# Designing a minibinder for archaeal S-methyl-5'-thioadenosine phosphorylase

Target sequence: MNFNNKDIEIGIIGGSGADIDLQDVKDVKIYTPYGAPSDLIKIGKFGNKKVAFLERHGPKHILPPHSINYRANIWAMKELGVKRIFSPCAVGGLTPKTDKGVFVVVDQYIDRTYGRKQTFYDGGEVCHISQADPFCPEINDLFYKTGVDIGLNIIKGGTYICVNGPRFSTRAESRMFAQWGGDIIGMTVFPEVVLAAEMNMCYSSIATVTDLDCWASECPNCGIVMYGDKCSKCEGPIKPMVVSIEEVIETMNQNTDNLRKLIENVIPKIPSELGCQCSHRKDGAIF

Starting binder: MEERILAFLREFRAWFRREHGDRPHPSYRDLLDFMDRHGERFFGGEMNQAYFILFYVAMRHLR

Modelled complex:
């Protein structure tokens, strides 16, 4: 079946366990010059919007973050006519404010990945795409305002430290990332965001915090403090944060429910035209 | 979903000790094998959410 319908404007790259309640779902296989996407793409309706949904980690969550074919995923969304990517993700917190259950509308990233293919321009032409402001400001504002309206604990803006994975960070690495000004840490926003930019697509990432990364310790007097020999504020004894399996499961389940509500409330509010400059990101960048 | 995840993990750990007791820790492959056999019984149509939670829990918190 040839798929040439260009009214599929919203693409969701999942990876957070939240299933969006799409109607009239059809599974579509998209072939790309960069290999296979992570899974079949589900195309369906939510209200009056057509939506493409792709599981980032594939069926049964078999693709670890460093093995995902990000170029195929973004190319497939562009081929379907997607103009706006929603990219929810689960993350660890790097500050006391980015604690479990907090949602962050991501507006910056620091790439700490290795060997990931981050461009569609592999020869002939070169794209020097700007990444000073990598995310769509209008979609970000809409996610933030909607999150506030439905009662979520949501922060507008934050720096996502993107590590290669699949291992988690050492305490030394976690401390370093927090001291750099990282707010959250995950493994998947890069290179999705830069590839979307090269395709002139809006990209917005809503991060859900599952727990604090291992930089965090407990001080009885001062609360959450940086890992070390003693509390940096009062010099008293500290211990690593301990989070029970039950608490983690509850947080992840609640985050999934809240994320589903947030995305489903945002989809109908997306206007047919946005005033942002995302569709012009390649202007002057190709050489 | 919480109660089902905890019940699943209890049965998975018991199964792993019986079938692979010569290894100290299960792998994600062991978890997938058990999910293939028994996952639908615990989770029904919510398998994607279960995979997401179990992957994270297994990689970060199970020892």
């Amino acid at each position: 079946m040839n798929f040439n319908n260009k009214d599929i404007e919203i693409g969701i790259i999942g990876g957070s366990g939240a299933d969006i309640d799409l109607q009239d779902v059809k599974d579509v296989k998209i072939y790309t010059p960069y290999g296979a996407p992570s899974d079949l793409i589900k195309i369906g309706k939510f209200g009056n919007k057509k939506v493409a949904f792709l599981e980032r980690h594939g069926p049964k969550h078999i693709l670890p973050p460093h093995s995902i074919n990000y170029r195929a995923n973004i190319w497939a969304m562009k081929e379907l006519g997607v103009k706006r990517i929603f990219s929810p993700c689960a993350v660890g917190g790097l500050t006391p404010k980015t604690d479990k259950g907090v949602f962050v509308v991501v507006d910056q990233y620091i790439d700490r990945t290795y060997g990931r293919k981050q461009t569609f321009y592999d020869g002939g032409e070169v794209c020097h795409i700007s990444q000073a402001d990598p995310f769509c400001p209008e979609i970000n504002d809409l996610f933030y305002k909607t999150g506030v309206d439905i009662g979520l604990n949501i922060i507008k803006g934050g720096t996502y430290i993107c590590v290669n994975g699949p291992r988690f960070s050492t305490r030394a690495e976690s401390r370093m990332f927090a001291q750099w000004g990282g707010d959250i840490i995950g493994m998947t926003v890069f290179p999705e965001v830069v590839l979307a930019a090269e395709m002139n697509m809006c990209y917005s990432s809503i991060a859900t915090v599952t727990d604090l990364d291992c930089w965090a310790s407990e001080c009885p007097n001062c609360g959450i403090v940086m890992y070390g020999d003693k509390c940096s504020k009062c010099e008293g004894p500290i211990k690593p944060m301990v989070v029970s399996i039950e608490e983690v499961i509850e947080t992840m389940n609640q985050n999934t429910d809240n994320l589903r509500k947030l995305i489903e409330n945002v989809i109908p509010k997306i206007p047919s035209e946005l005033g942002c400059q995302c569709s012009h990101r390649k202007d002057g960048a190709i050489f | 979903m919480e109660e089902r995840i905890l019940a699943f993990l209890r049965e998975f750990r018991a199964w792993f000790r019986r079938e692979h007791g010569d290894r100290p820790h299960p792998s994600y492959r062991d978890l997938l094998d058990f999910m293939d056999r028994h996952g639908e019984r615990f989770f029904g149509g919510e398998m994607n959410q279960a995979y997401f939670i179990l992957f994270y829990v297994a990689m970060r918190h199970l020892r």

All structures and outcomes here are computed predictions, and none has been tested experimentally.

## Step 1: Tyrosine in place of Phe55

In this model, tyrosine in place of the binder's Phe55 appears to improve binding, so it stays. The starting design has no reliable pose, whereas Tyr55, in helix 3, now rests against the target's His61. An aromatic ring suits a histidine neighbor, but without an earlier pose to compare, the reason for the gain is unclear.

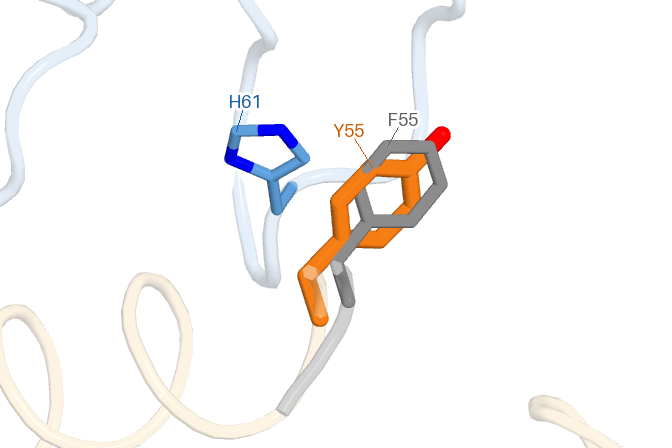
Tyrosine in place of Phe55 near the target's His61, with the old side chain gray, the new one orange and target residues blue. These views use one predicted model apiece and draw its polar contacts as dashes; the discussion ignores those that don't recur across predictions.

## Step 2: Valine in place of Leu31, arginine in place of Gln49

In the computed complex, the variant with valine in place of Leu31 and arginine in place of Gln49 binds more favorably than the running best, and both carry forward. Position 31, in helix 2, has no consistent target contact either way. In helix 3, Arg49 keeps glutamine's hydrogen bond to the target's Asn253 and packing on Thr256, and adds a salt bridge to Asp257. That charge pairing is the likely benefit, though neither mutation is tried alone.

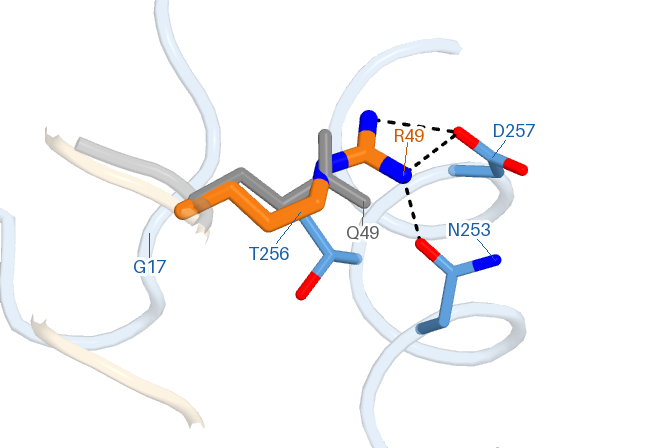
Arginine in place of Gln49, with the target's Asn253, Thr256 and Asp257.

## Step 3: Histidine in place of Asn48

With histidine in place of Asn48, the binder is predicted to associate about as readily as the running best, so Asn48 stays. Both helix 3 side chains touch and hydrogen-bond to the target's Asp19. The histidine also reaches the target's Gly17 and Glu55, for no evident benefit.

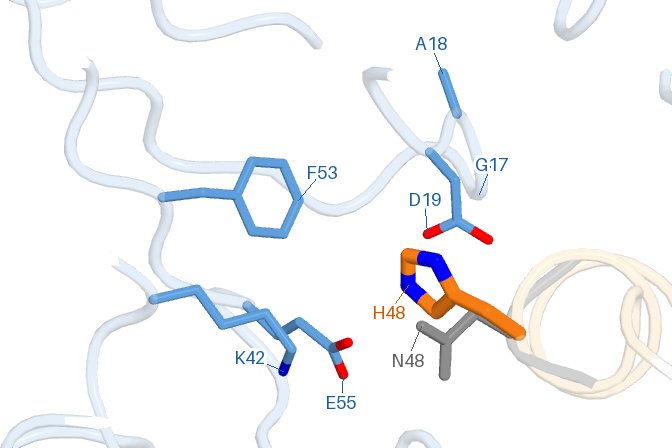
Histidine in place of Asn48, with the target's Gly17, Asp19 and Glu55.

## Step 4: Phenylalanine in place of Met1, aspartate in place of Glu2

With phenylalanine in place of Met1 and aspartate in place of Glu2, the target should be held about equally tightly in the model, and neither is kept. Residue 1 still lies against the target's Asn253. The shorter Asp2, in helix 1, retains the Ile249 contact and Asn253 hydrogen bond but stops packing on Glu250 and Asn253. The binder's Arg49 gains a hydrogen bond to Asn253's backbone while Ile53 loses Ile249 and Asn253, so gains and losses may cancel.

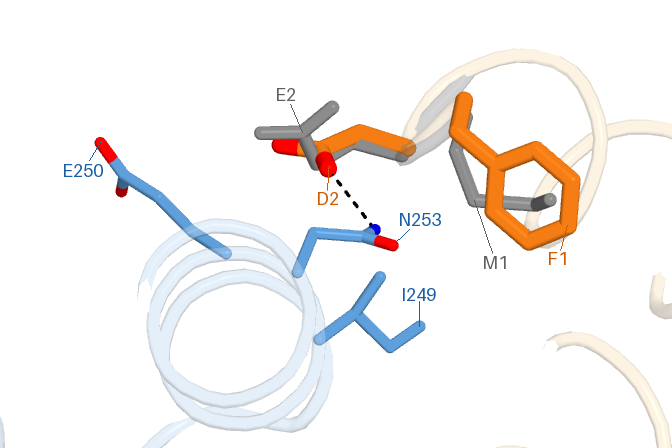
Phenylalanine in place of Met1 and aspartate in place of Glu2, with the target's Ile249, Glu250 and Asn253.

## Step 5: Phenylalanine in place of His61

The predicted effect of phenylalanine in place of the binder's His61 is favorable, and it joins the running best. Near the end of helix 3, histidine touches only the target's Ile245, while phenylalanine covers Ser244, Ile245 and Val248. The binder's Tyr56 also picks up the target's Phe168. A larger, nonpolar ring probably matches this mostly greasy patch better.

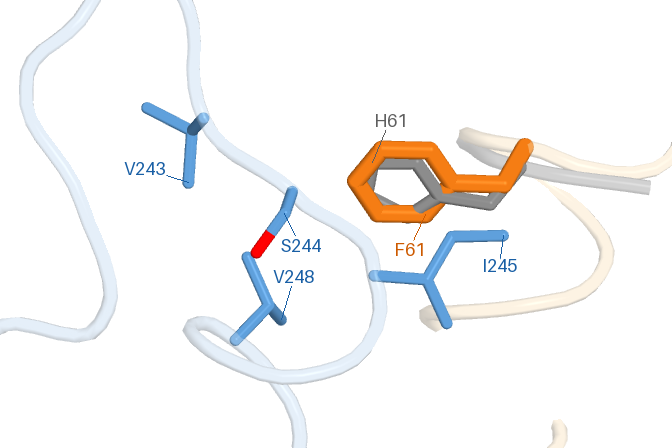
Phenylalanine in place of the binder's His61, with the target's Ser244, Ile245 and Val248.

## Step 6: Glutamine in place of Tyr51

Glutamine in place of Tyr51 appears to leave the modelled binder worse at binding, so Tyr51 stays. Both helix 3 residues lean on the target's Lys60, so the contacts alone don't explain the loss. A flat ring may offer lysine's long chain a better surface.

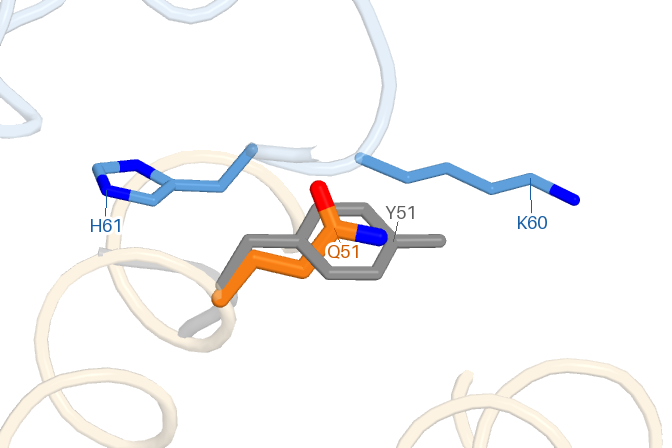
Glutamine in place of Tyr51, with the target's Lys60 and His61.

## Step 7: Valine in place of Glu2, leucine in place of Ile5

The variant with valine in place of Glu2 and leucine in place of Ile5 is computed to bind more favorably, and becomes the running best. In helix 1, Val2 keeps the packing on the target's Ile249, Glu250 and Asn253. It gives up a hydrogen bond to Asn253 but removes a negative charge beside Glu250. Leu5 touches Ile249 just as isoleucine does. Relief of charge repulsion is plausible, but leucine's contribution can't be separated out.

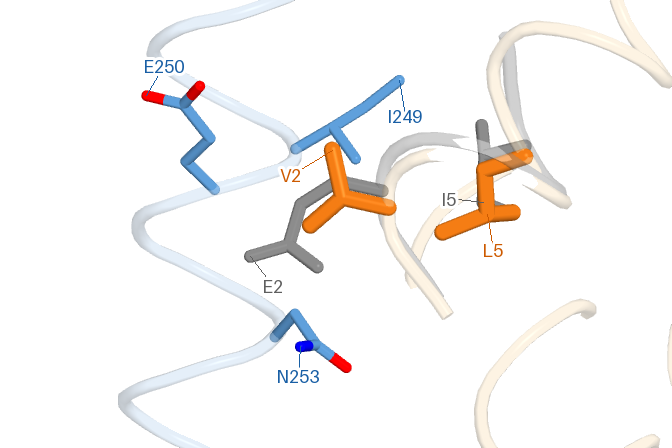
Valine in place of Glu2 and leucine in place of Ile5, with the target's Ile249, Glu250 and Asn253.

## Step 8: Glutamate in place of Arg29, phenylalanine in place of Tyr55

With glutamate in place of Arg29 and phenylalanine in place of Tyr55, predicted association roughly matches the running best, which stands. Position 29, in helix 2, makes no lasting target contact with either charge. Phe55 sits on the target's His61 as tyrosine does, suggesting that the hydroxyl is dispensable by now, despite step 1.

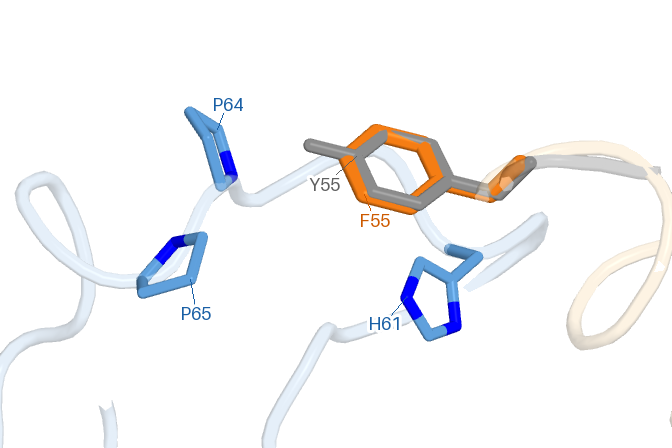
Phenylalanine in place of Tyr55, with the target's His61, Pro64 and Pro65.

## Step 9: Arginine in place of Tyr56

Adopting arginine in place of Tyr56 is expected to weaken the hold on the target, so Tyr56 stays. From helix 3, tyrosine packs against the target's Phe168, Val248 and Met252 and hydrogen-bonds to Asp211. Arginine forms a salt bridge with Asp211 and a hydrogen bond to Thr210, but loses Val248. The new polar contacts apparently can't replace a ring among these hydrophobic neighbors.

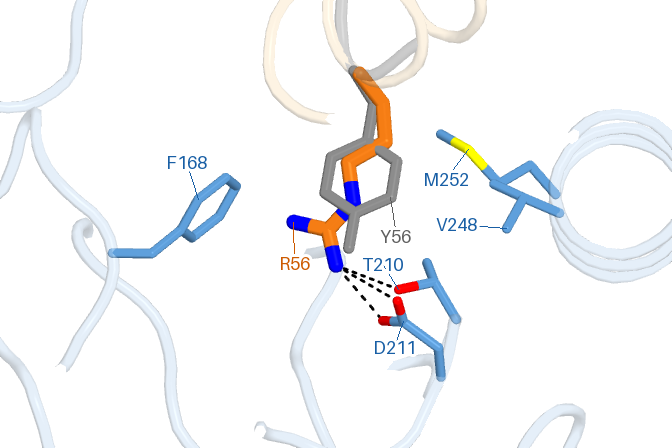
Arginine in place of Tyr56, with the target's Phe168, Thr210, Asp211, Val248 and Met252.

## Step 10: Isoleucine in place of Phe61

Isoleucine in place of Phe61 has an unfavorable predicted effect and is dropped. It still meets the target's Ile245 and Val248 but misses Ser244, and the binder's Met59 loses the target's Phe168. Being hydrophobic seems insufficient here without the ring's reach.

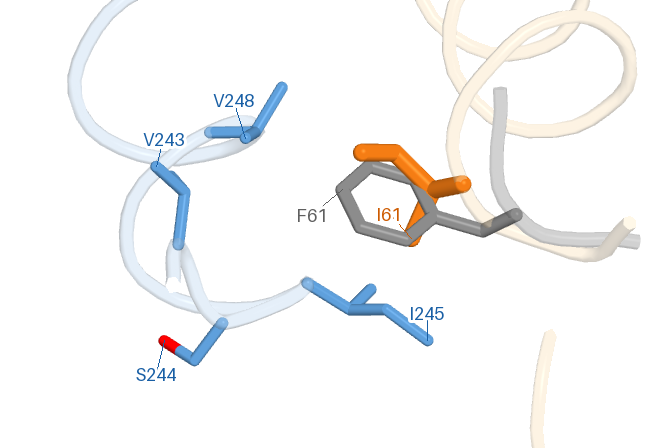
Isoleucine in place of Phe61, with the target's Ser244, Ile245 and Val248.

## Step 11: Tryptophan in place of Leu5, serine in place of Phe52

In this model, tryptophan in place of Leu5 with serine in place of Phe52 leaves binding far worse, and both are discarded. Trp5 still touches the target's Ile249. In helix 3, Phe52 nestles against the target's Gly15, Ser16, Gly17, Ala90 and Met252, whereas Ser52 offers only a backbone hydrogen bond to Gly17.

Contacts shift elsewhere too. The binder's Leu32, Tyr56 and Arg60 gain packing, but Val2 leaves the target's Asn253, and Asn48 and Arg49 lose hydrogen bonds to Asp19 and the Asn253 backbone, respectively. Emptying the Phe52 pocket is the likeliest cause, though the bulky tryptophan may contribute.

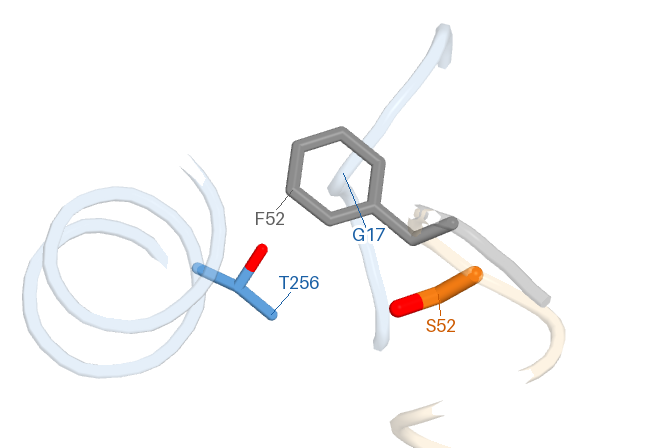
Serine in place of Phe52, with the target's Gly17 and Thr256 and the old binder overlaid on the new pose.

## Step 12: Alanine in place of Phe61

The variant with alanine in place of Phe61 binds less favorably in the prediction, so Phe61 stays. Alanine keeps no stable contact with the target's Ser244, Ile245 or Val248, and the binder's Tyr56 loses Phe168. As with histidine and isoleucine, poorer coverage of this patch probably explains the result.

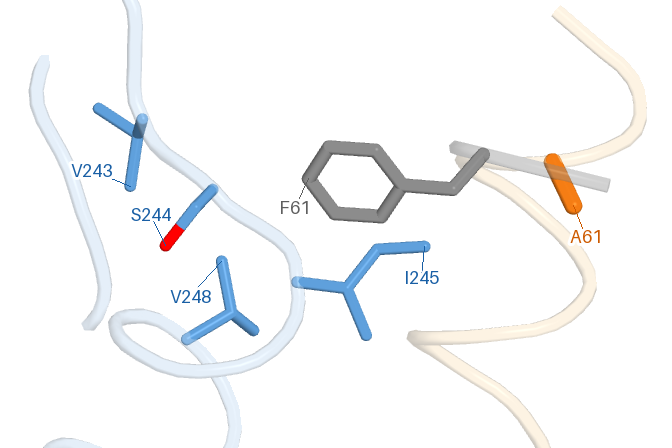
Alanine in place of Phe61, with the target's Ser244, Ile245 and Val248.

## Step 13: Tyrosine in place of Arg49, aspartate in place of Phe52

With tyrosine in place of Arg49 and aspartate in place of Phe52, the binder is predicted to associate less readily, and neither is kept. Tyr49 retains the target's Asn253 and Thr256 and adds a backbone hydrogen bond to Ser16, but forfeits the Asp257 salt bridge. Asp52 trades the ring's packing for hydrogen bonds to the target's Ser16 and His61, and puts a negative charge near its Glu55. The binder's Asn48 also loses its bond to Asp19, and Ile53 loses Asn253. Either mutation could be responsible.

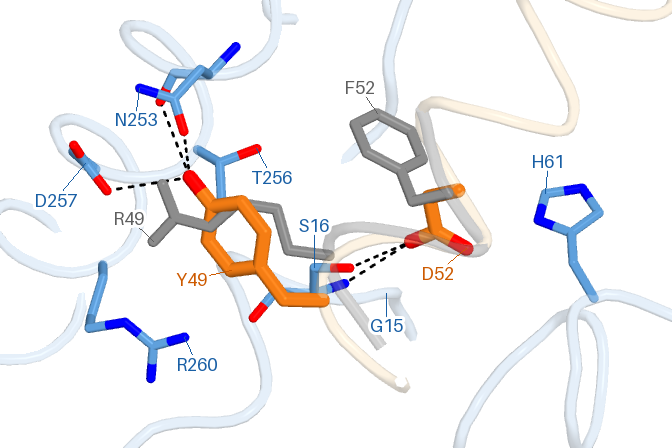
Tyrosine in place of Arg49 and aspartate in place of Phe52, with the target's Ser16, His61, Asn253, Thr256 and Asp257.

## Step 14: Leucine in place of Ile53

With leucine in place of Ile53, the model holds the target more weakly, so Ile53 stays. From helix 3, isoleucine spans the target's Ile249, Met252 and Asn253, while leucine reaches only Met252. The binder's Arg49 also loses its bond to the Asn253 backbone. These side chains are isomers, so branching shape probably matters.

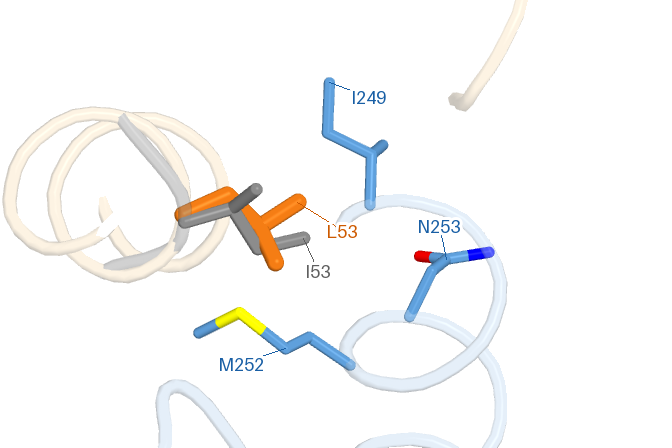
Leucine in place of Ile53, with the target's Ile249, Met252 and Asn253.

## What this target wants from a binder

The overall best comes from step 7 and carries Val2, Leu5, Val31, Arg49, Tyr55 and Phe61. It is predicted to bind far better than the start, with a confidently modelled interface.

Final binder: MVERLLAFLREFRAWFRREHGDRPHPSYRDVLDFMDRHGERFFGGEMNRAYFILYYVAMRFLR

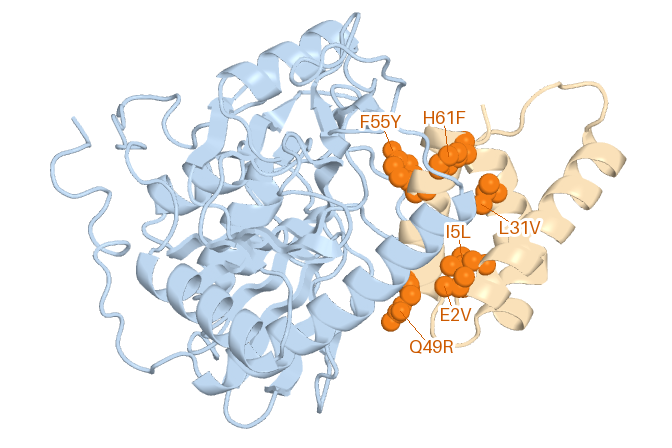
The final complex, with the target pale blue, the binder pale orange and side chains changed from the start as orange spheres.

The predictions favor an interface carried by aromatic residues on binder helix 3: Phe52 against the target's Gly15–Gly17 loop, Tyr56 between Phe168 and Met252, Phe61 over Ile245 and Val248, Tyr51 on Lys60, and either tyrosine or phenylalanine at 55 on His61. They also favor branched nonpolar residues around the target's Ile249, particularly Ile53, supported by Val2 and Leu5.

Among polar contacts, the best model pairs the binder's Arg49 with Asp257 and Asn48 with Asp19. Its salt bridges from Asp36 to the target's Lys60 and from Arg60 to Asp211 go untested.

The predictions argue against shrinking residue 61, putting leucine at 53, or exchanging the rings at 51 and 56 for polar side chains. From paired mutations, they more tentatively discourage a small or acidic residue at 52 and an acid at 2, beside the target's Glu250.